# A nanobody at the helical face of a D-alanyl carrier protein

The target is a D-alanyl carrier protein from Bacillaceae: MEKQDIINLLAEICQDDVVKEDPNIDLFETGLLDSFGTINFLVEVDERFGINIPITEFNREEWNTPNNIAEKLAEHQ

The starting binder is a nanobody (VHH): QVQLQESGGGLVQPGGSLRLSCAASGRIPSNRYMSWFRQAPGKEREFVAVAIRIFGIRFYADSVQGRFTVSRDDAKNTVYLQMNSLKPEDTAVYYCAINWYAGRASSAEYWGQGTQVTVSA

Predicted starting complex, target first:
């Protein structure tokens, strides 16, 4: 699982390529990601990469940008 | 191909209860959802509820939170919607869908025929 794979998936979930252009954009403050988007993202991460993140571990303060999300997922490899 | 069949709709007084069922033919992948949507006259279909199998959690639209309960029976490939404390504003055709993005009607790959729920004095 590469960082770019995570960014590409986030762009799919958010339906906006700005996620690829600015991987430090705050996904929640901008409204690009919400509770449903988060659930759908974690489901796809498990399906595509085999990484299971408990929903209780995910939080908007730490998992707020594409770069931060990719770093958090790398810690679970 | 998946087919969906809703049942359990009807006419009920305000404050009443109904239980909807949706049976699916065929297997549903882990990254697909069986979700409930509804469409009131003159409005677009809106999300109602989903039970997410992988996490064992349930999501509800704000308008039904605390009144509706979604559940699933994986052995029967069936999802249920228990609707309590029904209000006239809950009047709609209720649809079961298989969708790839939980909470998004535009992601629905399959729709049932719908079941009418009418809440009237």
């Amino acid at each position: 699982m590469e960082k770019q794979d995570i960014i590409n998936l986030l762009a799919e979930i958010c339906q906006d390529d700005v996620v690829k252009e600015d991987p430090n954009i705050d996904l929640f403050e901008t409204g690009l990601l919400d509770s449903f988007g988060t659930i759908n993202f974690l489901v796809e991460v498990d399906e595509r990469f085999g990484i299971n993140i408990p929903i209780t571990e995910f939080n908007r303060e730490e998992w707020n940008t594409p770069n931060n999300i990719a770093e958090k997922l790398a810690e679970h490899q | 191909q998946v087919q969906l069949q809703e049942s359990g709709g009807g006419l009920v007084q305000p404050g009443g209860s109904l239980r909807l069922s949706c049976a699916a033919s065929g297997r549903i992948p882990s990254n697909r959802y069986m979700s409930w949507f509804r469409q009131a006259p003159g409005k677009e279909r809106e999300f109602v509820a989903v039970a997410i199998r992988i996490f064992g959690i349930r999501f509800y639209a704000d308008s039904v939170q605390g009144r509706f309960t979604v559940s699933r029976d994986d052995a029967k490939n069936t999802v249920y919607l228990q609707m309590n404390s029904l209000k006239p504003e809950d009047t709609a055709v209720y649809y079961c869908a298989i969708n790839w993005y939980a909470g998004r009607a535009s992601s629905a790959e399959y729709w049932g025929q719908g079941t009418q729920v009418t809440v009237s004095a």

The site is mostly helical. The target's Phe36, Ile39, Leu42 and Val43 offer a nonpolar surface, with polar Asn40 among them and acidic Glu44, Asp46 and Glu47 farther along. Ile13 and Gln15 form an adjoining patch. The nanobody approaches with its three binding loops, CDR1, CDR2 and CDR3, and with framework residue Phe47.

Residues are numbered sequentially along each chain, without an antibody numbering scheme, and each trial mutates the running best. The structures and binding effects are plausible, but all are computed predictions rather than measurements.

## Around the target's Asn40

Trial 1 combines Y33F in CDR1 with Y101F in CDR3. Neither the variant nor the starting design is predicted to be the better binder. The binder's Tyr33 hydrogen-bonds to the target's Asn40 and touches Val43, while Tyr101 bonds to the backbone of the target's Gly37. Without their hydroxyls, the rings lose these bonds but still meet the target, Phe33 at Val43 and Phe101 at Ile13 and Asn40. The bonds may be worth little more than those the same groups could make with water.

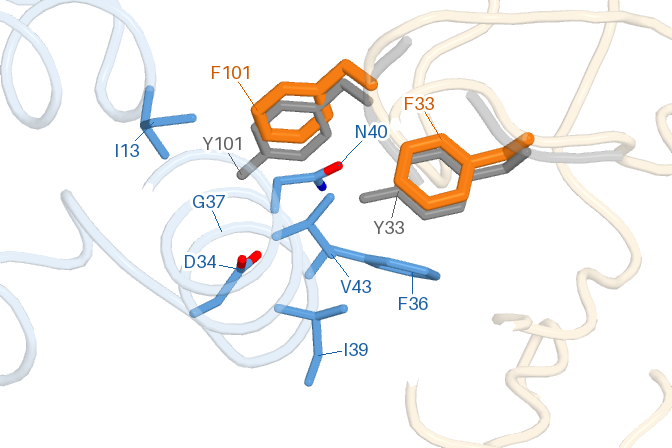
Y33F and Y101F near the target's Ile13, Phe36, Gly37, Asn40 and Val43, with old side chains gray, new ones orange and target residues blue. Throughout, dashed lines are the polar contacts of just the one model drawn; the discussion ignores those that don't recur across predictions.

Trial 2 makes Y33N, and computed binding is about unaltered. The shorter Asn33 finds no steady partner, and hydrogen bonds from the binder's Ser30 and Tyr101 disappear. However, its Arg32 gains a salt bridge to the target's Glu44, and its Trp100 settles against Ile13 and Glu44, which may compensate. The starting design stays.

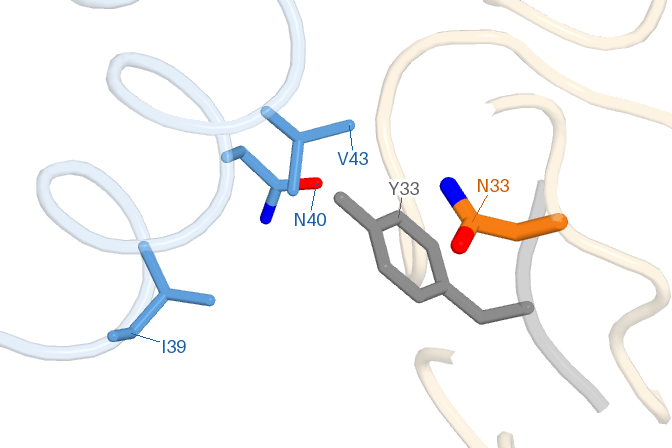
Y33N beside the target's Ile39, Asn40 and Val43.

## The Leu42 and Ile13 sides of the site

Trial 3 introduces F55Y in CDR2. The variant should bind more tightly than the running best. The ring keeps its contacts with the target's Ile39, Leu42 and Val43, and the added hydroxyl reaches the backbone of Ile53. Loop backbones often have polar groups free to bond, so tyrosine plausibly adds an anchor without sacrificing nonpolar contact. The binder's Phe59 also gains contact with the target's Ser35. F55Y is carried forward.

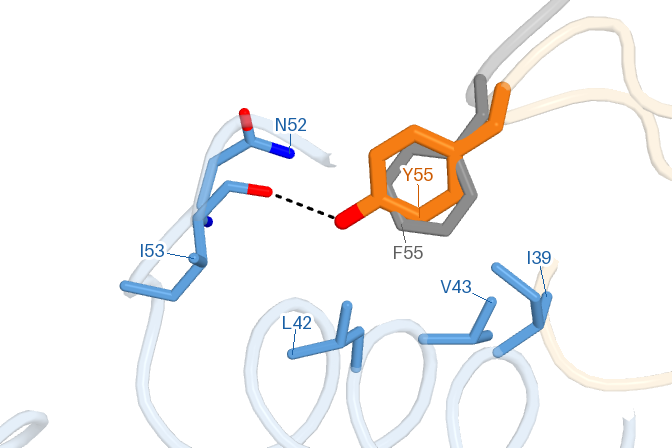
F55Y among the target's Ile39, Leu42, Val43 and Ile53.

Trial 4 tests Y101F alone. In silico, it should leave affinity much the same. The hydrogen bond to the target's Gly37 goes, but the ring, already against Ile13 and Asn40, now also meets Phe36 and Gly37. Elsewhere, the binder's Ile57 leaves the target's Ile39. Gains and losses appear to cancel, and Tyr101 stays.

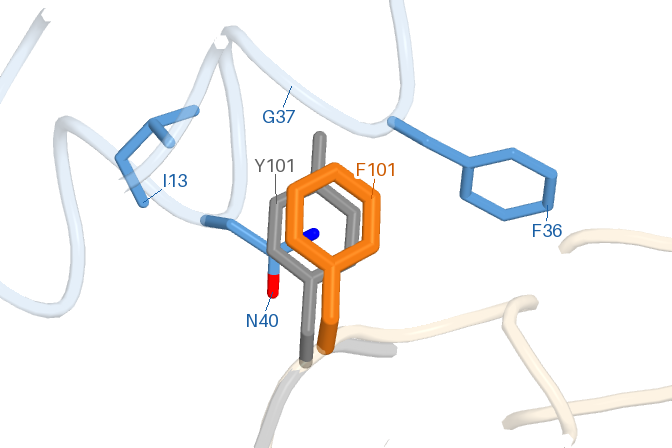
Y101F near the target's Ile13, Phe36, Gly37 and Asn40.

Trial 5 pairs N31G with Y55N. The running best is predicted to be by far the better binder. The mutations remove the binder's Asn31 side chain, which bonds to the target's Glu44, and the ring that covers Ile39, Leu42 and Val43. The variant cannot be placed reliably on the target, and the two effects cannot be separated here.

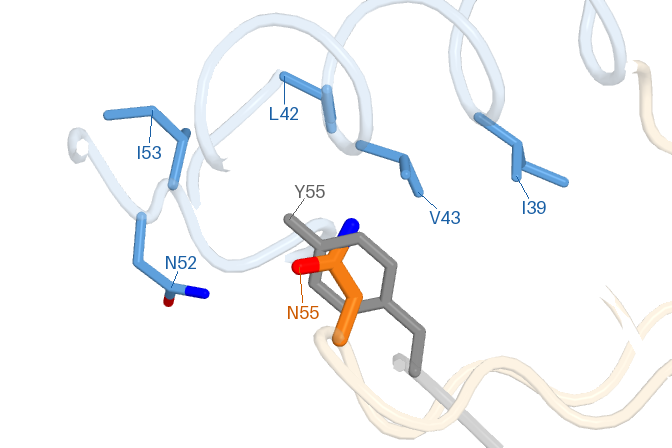
Y55N, with the target's Ile39, Leu42, Val43 and Ile53.

## CDR3 between Gln15 and Phe36

Trial 6 makes R104N, and the computation gives weaker binding. The binder's Arg104 lies along the target's Gln15 and hydrogen-bonds both to it and to the backbone of Ile13. Asn104 only grazes Gln15. Asparagine can donate hydrogen bonds too, but probably lacks the reach, so arginine is retained.

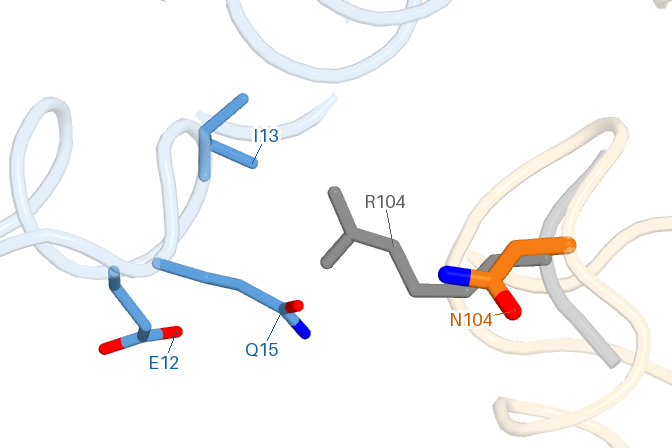
R104N beside the target's Glu12, Ile13 and Gln15.

Trial 7 introduces A102I. This variant should hold the target more tightly than the running best. In that design, the binder's Ala102 offers only a backbone hydrogen bond to the target's Asn40. Isoleucine preserves it and adds side-chain contact with Phe36, Ile39 and Asn40, apparently covering surface that a methyl group leaves open. The binder's Ile57 gains contact with the target's Ile55, while its Ile52, Phe59 and Arg104 lose some contact. A102I is kept.

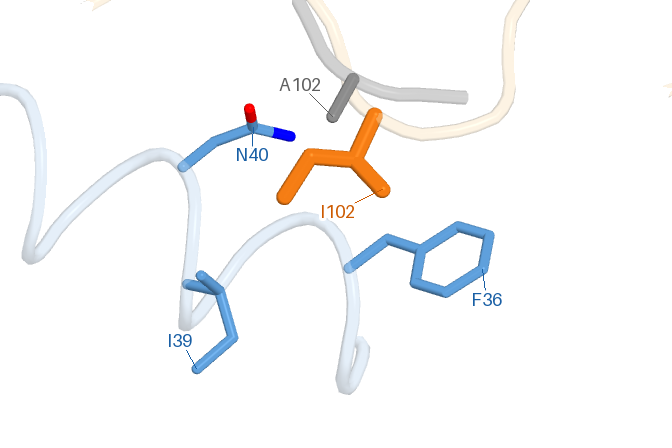
A102I against the target's Phe36, Ile39 and Asn40.

Trial 8 returns to Y101F, now next to Ile102. In silico, it should raise affinity. Both rings touch the target's Ile13 and Asn40, so the contacts do not explain the gain. One clue is that the binder's Tyr101 no longer bonds to the target's Gly37 in this background: removing an unpaired hydroxyl may help where removing a paired one does not. Phe101 joins the running best.

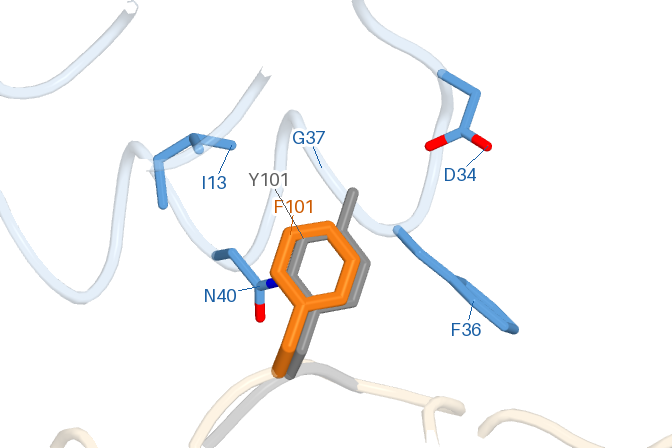
Y101F near the target's Ile13, Phe36, Gly37 and Asn40.

Trial 9 makes G103P. Of the two designs, the running best is the better predicted binder. Proline rests against the target's Phe36, which glycine hardly reaches, but the binder's neighboring Ile102 loses its side-chain contact with Ile39 and Asn40. Proline's restricted backbone may bend the loop away from a more useful fit. Gly103 stays.

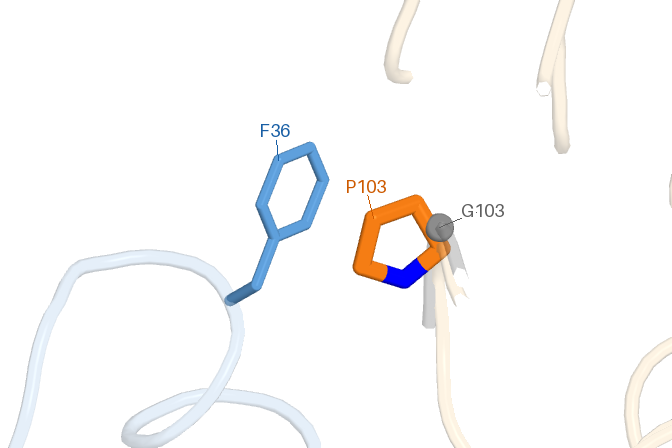
G103P beside the target's Phe36.

## CDR1 and the target's glutamates

Trial 10 combines N31F with F59I in CDR2. Computed binding is much weaker. Phe31 still touches the target's Glu44 and Glu47 but cannot make asparagine's hydrogen bond to Glu44. Ile59 meets Phe36 and Ile39, as the ring it replaces does. The binder's Ser30 also loses its bond to Glu47, and its Ile54 leaves Asp46. Covering carboxylates without bonding to them is a likely cost, though F59I may share the blame.

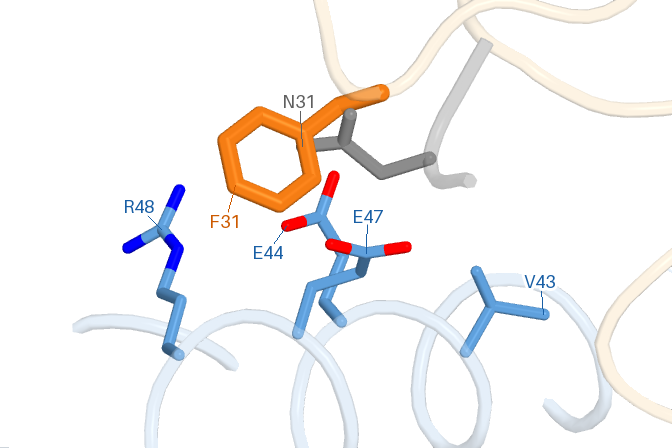
N31F near the target's Val43, Glu44, Glu47 and Arg48.

Trial 11 tests N31G alone. The variant should bind far less tightly than the running best. Glycine loses all contact with the target's Glu44 and only brushes Glu47. Added loop flexibility may contribute, but both replacements tried at position 31 lack an amide, which suggests that the hydrogen bond matters. Asn31 is retained.

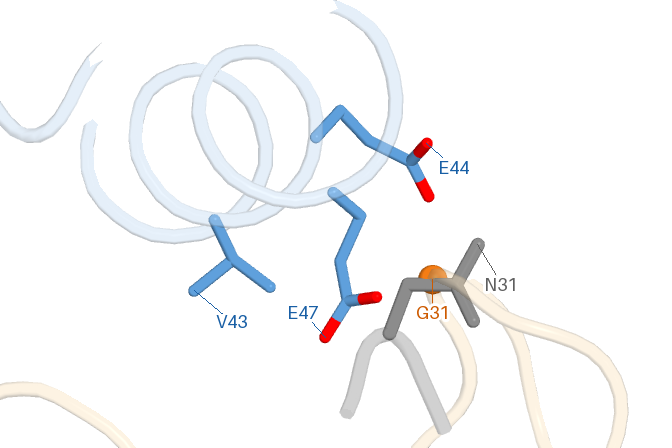
N31G near the target's Val43, Glu44 and Glu47.

Trial 12 makes S30H. In silico, affinity should hardly change. Histidine gives up serine's hydrogen bond to the target's Glu47, and only skims that residue and Val43. The binder's Tyr33 also loses its bond to Asn40. Both bonds seem dispensable here, although the variant offers no reason to replace Ser30.

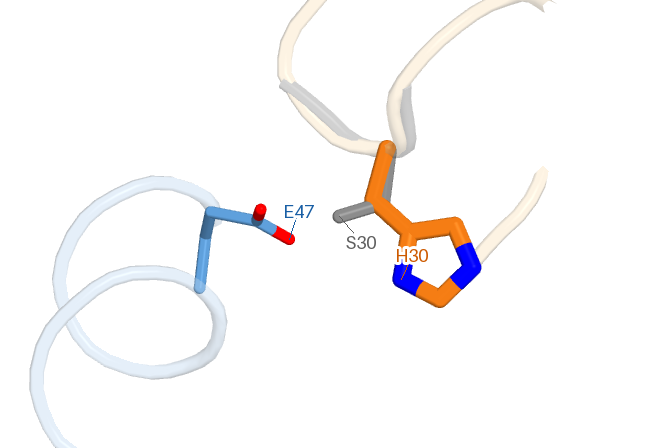
S30H beside the target's Glu47.

## The rings of the binding loops

Trial 13 pairs Y55W with I57W. The prediction favors the running best by a wide margin. Trp55 touches the target's Leu42 and Asn52, but loses tyrosine's contacts with Val43 and Ile55 and its bond to the Ile53 backbone. Trp57 meets Ile39 and Ile55, just as isoleucine does. Two bulky indoles may crowd this region, but neither is tested alone.

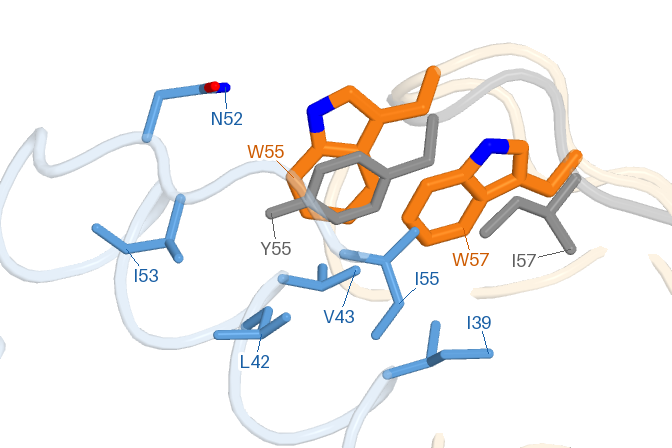
Y55W and I57W near the target's Ile39, Leu42, Val43, Asn52, Ile53 and Ile55.

Trial 14 combines Y55F and F101Y, and computed binding weakens. Phe55 keeps its nonpolar contacts and adds the target's Ile39, but cannot bond to Ile53. Tyr101 touches Asn40 and loses Ile13. Although their shares are unknown, the result agrees with trials 3 and 8: a hydroxyl appears useful where it has a partner. Neither reversal is kept.

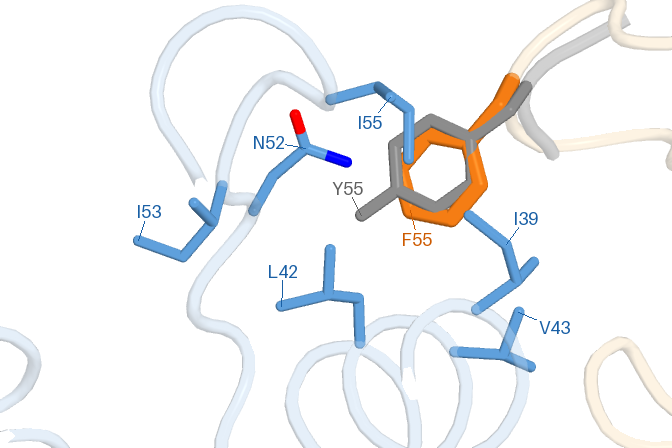
Y55F among the target's Ile39, Leu42, Val43, Ile53 and Ile55.

Trial 15 makes Y33G. The variant should bind much less tightly than the running best, and no dependable bound arrangement emerges. Glycine removes the side chain that bonds to the target's Asn40 and covers Val43, and may also loosen the binder's own structure. Since asparagine is tolerated in the starting design, the missing ring may be only part of the explanation. Tyr33 stays.

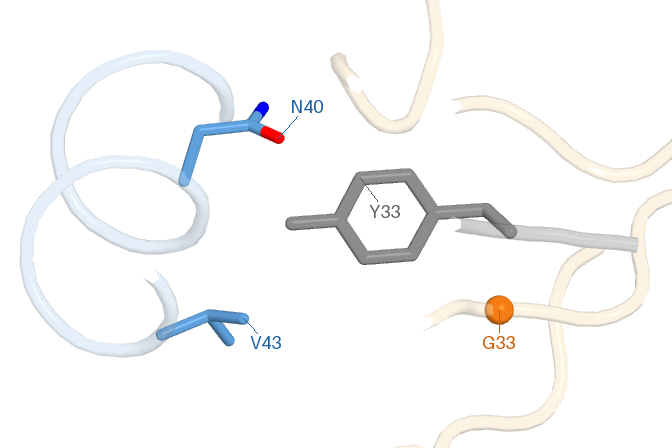
Y33G, with the target's Asn40 and Val43.

## Val43 and the charged rim

Trial 16 combines Y33F with W100R in CDR3. In silico, the pair should raise affinity greatly. Phe33 gives up the hydrogen bond to the target's Asn40 but lies against Asn40 and Val43. Whereas the binder's Trp100 scarcely reaches Gln15 and Asn40, Arg100 forms a salt bridge with Glu12 and a backbone hydrogen bond to Asn40, despite approaching the target's like-charged Arg48.

Other contacts shift too: the binder's Ile54, Phe101 and Arg104 gain partners in the target's Val43, Glu12 and Ile13, respectively, while Tyr55 leaves Val43 and Phe101 leaves Asn40. Arginine suits this acidic surface, but the gain can be assigned only to the pair. Both mutations are carried forward.

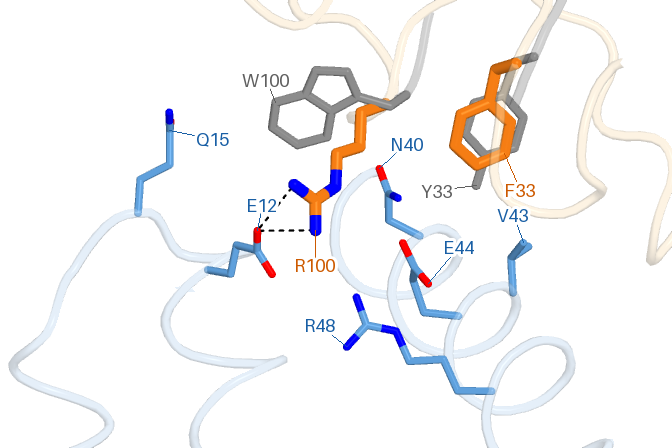
Y33F and W100R near the target's Glu12, Gln15, Asn40, Val43, Glu44 and Arg48.

Trial 17 makes I54D in CDR2. The running best is predicted to bind far better than the variant. The binder's Ile54 rests against the target's Val43 and Asp46, whereas aspartate keeps only faint contact with Val43. The binder's Asn31, Phe33 and Ile57 lose contacts as well. Lost nonpolar surface and repulsion from the target's Asp46 probably both count, and Ile54 stays.

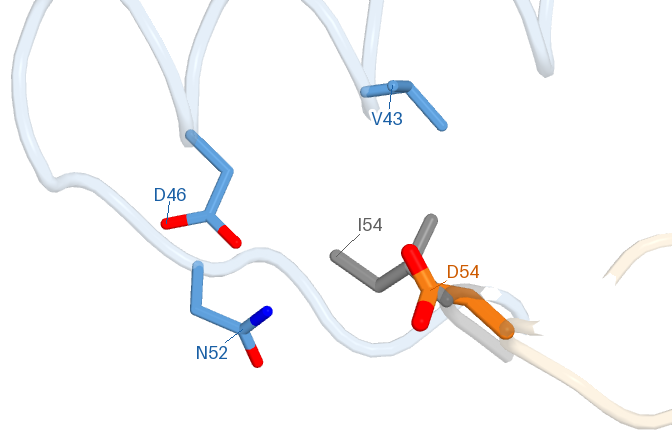
I54D near the target's Val43, Asp46 and Asn52.

Trial 18 tests F33V, for which computed binding is much weaker. Valine holds neither of the ring's contacts with the target's Asn40 and Val43. The binder's Ile54 also leaves Val43, and Arg100 loses its backbone bond to Asn40. The ring may support its neighbors in this design, with no compensation like that seen for Asn33 in trial 2. Phe33 is retained.

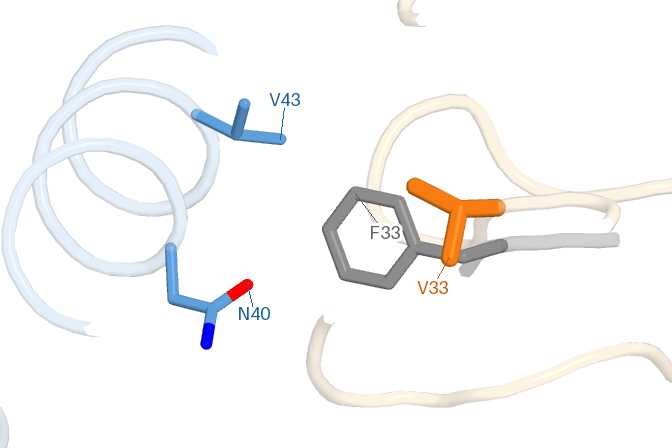
F33V beside the target's Asn40 and Val43.

Trial 19 introduces S30K. The variant should bind about as well as the running best. Lysine trades serine's hydrogen bond to the target's Glu47 for contact with that residue and a salt bridge to Asp46, and the binder's Arg100 gains a bridge to Glu44. The cost of shedding water and ordering flexible side chains may offset these pairings. Ser30 stays.

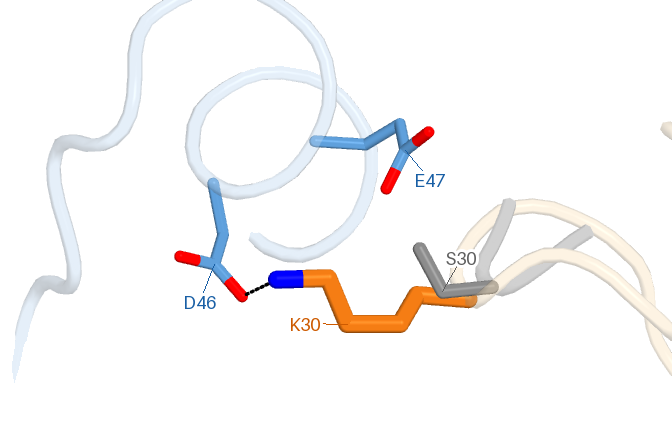
S30K beside the target's Asp46 and Glu47.

## The assembled interface

The best design overall comes from trial 16 and carries Y33F, F55Y, W100R, Y101F and A102I. It is predicted to bind far better than the starting nanobody, with a confidently modelled interface.

Its sequence is: QVQLQESGGGLVQPGGSLRLSCAASGRIPSNRFMSWFRQAPGKEREFVAVAIRIYGIRFYADSVQGRFTVSRDDAKNTVYLQMNSLKPEDTAVYYCAINRFIGRASSAEYWGQGTQVTVSA

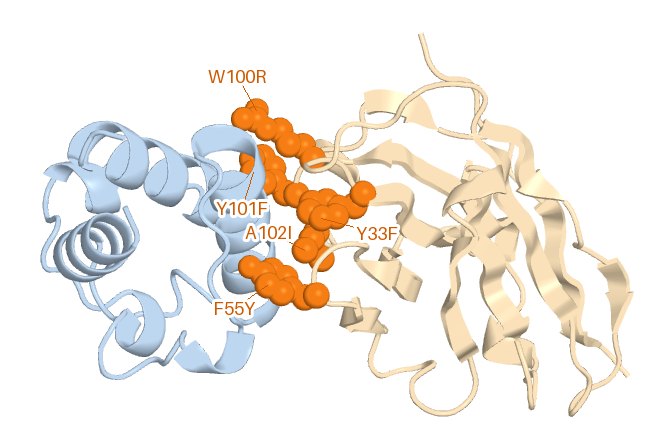
The whole final complex, with the target pale blue, the binder pale orange and side chains that differ from the start as orange spheres.

The predictions favor a binder that covers the target's nonpolar surface from Phe36 to Val43. Isoleucines at binder positions 54 and 102 suit this role, as does an aromatic ring at 33 in the later designs. The binder's Phe47, Ile52, Ile57 and Phe59 complete the cover, though none is tested alone. Phenylalanine is preferred at 101, against the target's Ile13, once Ile102 is present.

Around that core, the predictions favor polar side chains that reach definite partners: the binder's Asn31 to the target's Glu44, Tyr55 to the Ile53 backbone, and Arg104 to Gln15 and the Ile13 backbone. Arg100, bridging to Glu12, is favored together with Phe33. Position 30 accepts serine, histidine or lysine with little predicted difference.

The changes to avoid, on these predictions, are glycine at 31, glycine or valine at 33, a negative charge at 54, proline at 103 and a shortened side chain at 104. Paired tryptophans at 55 and 57 are also disfavored, as is Phe31 combined with Ile59. An added contact appears most useful when it leaves the neighboring anchors in place.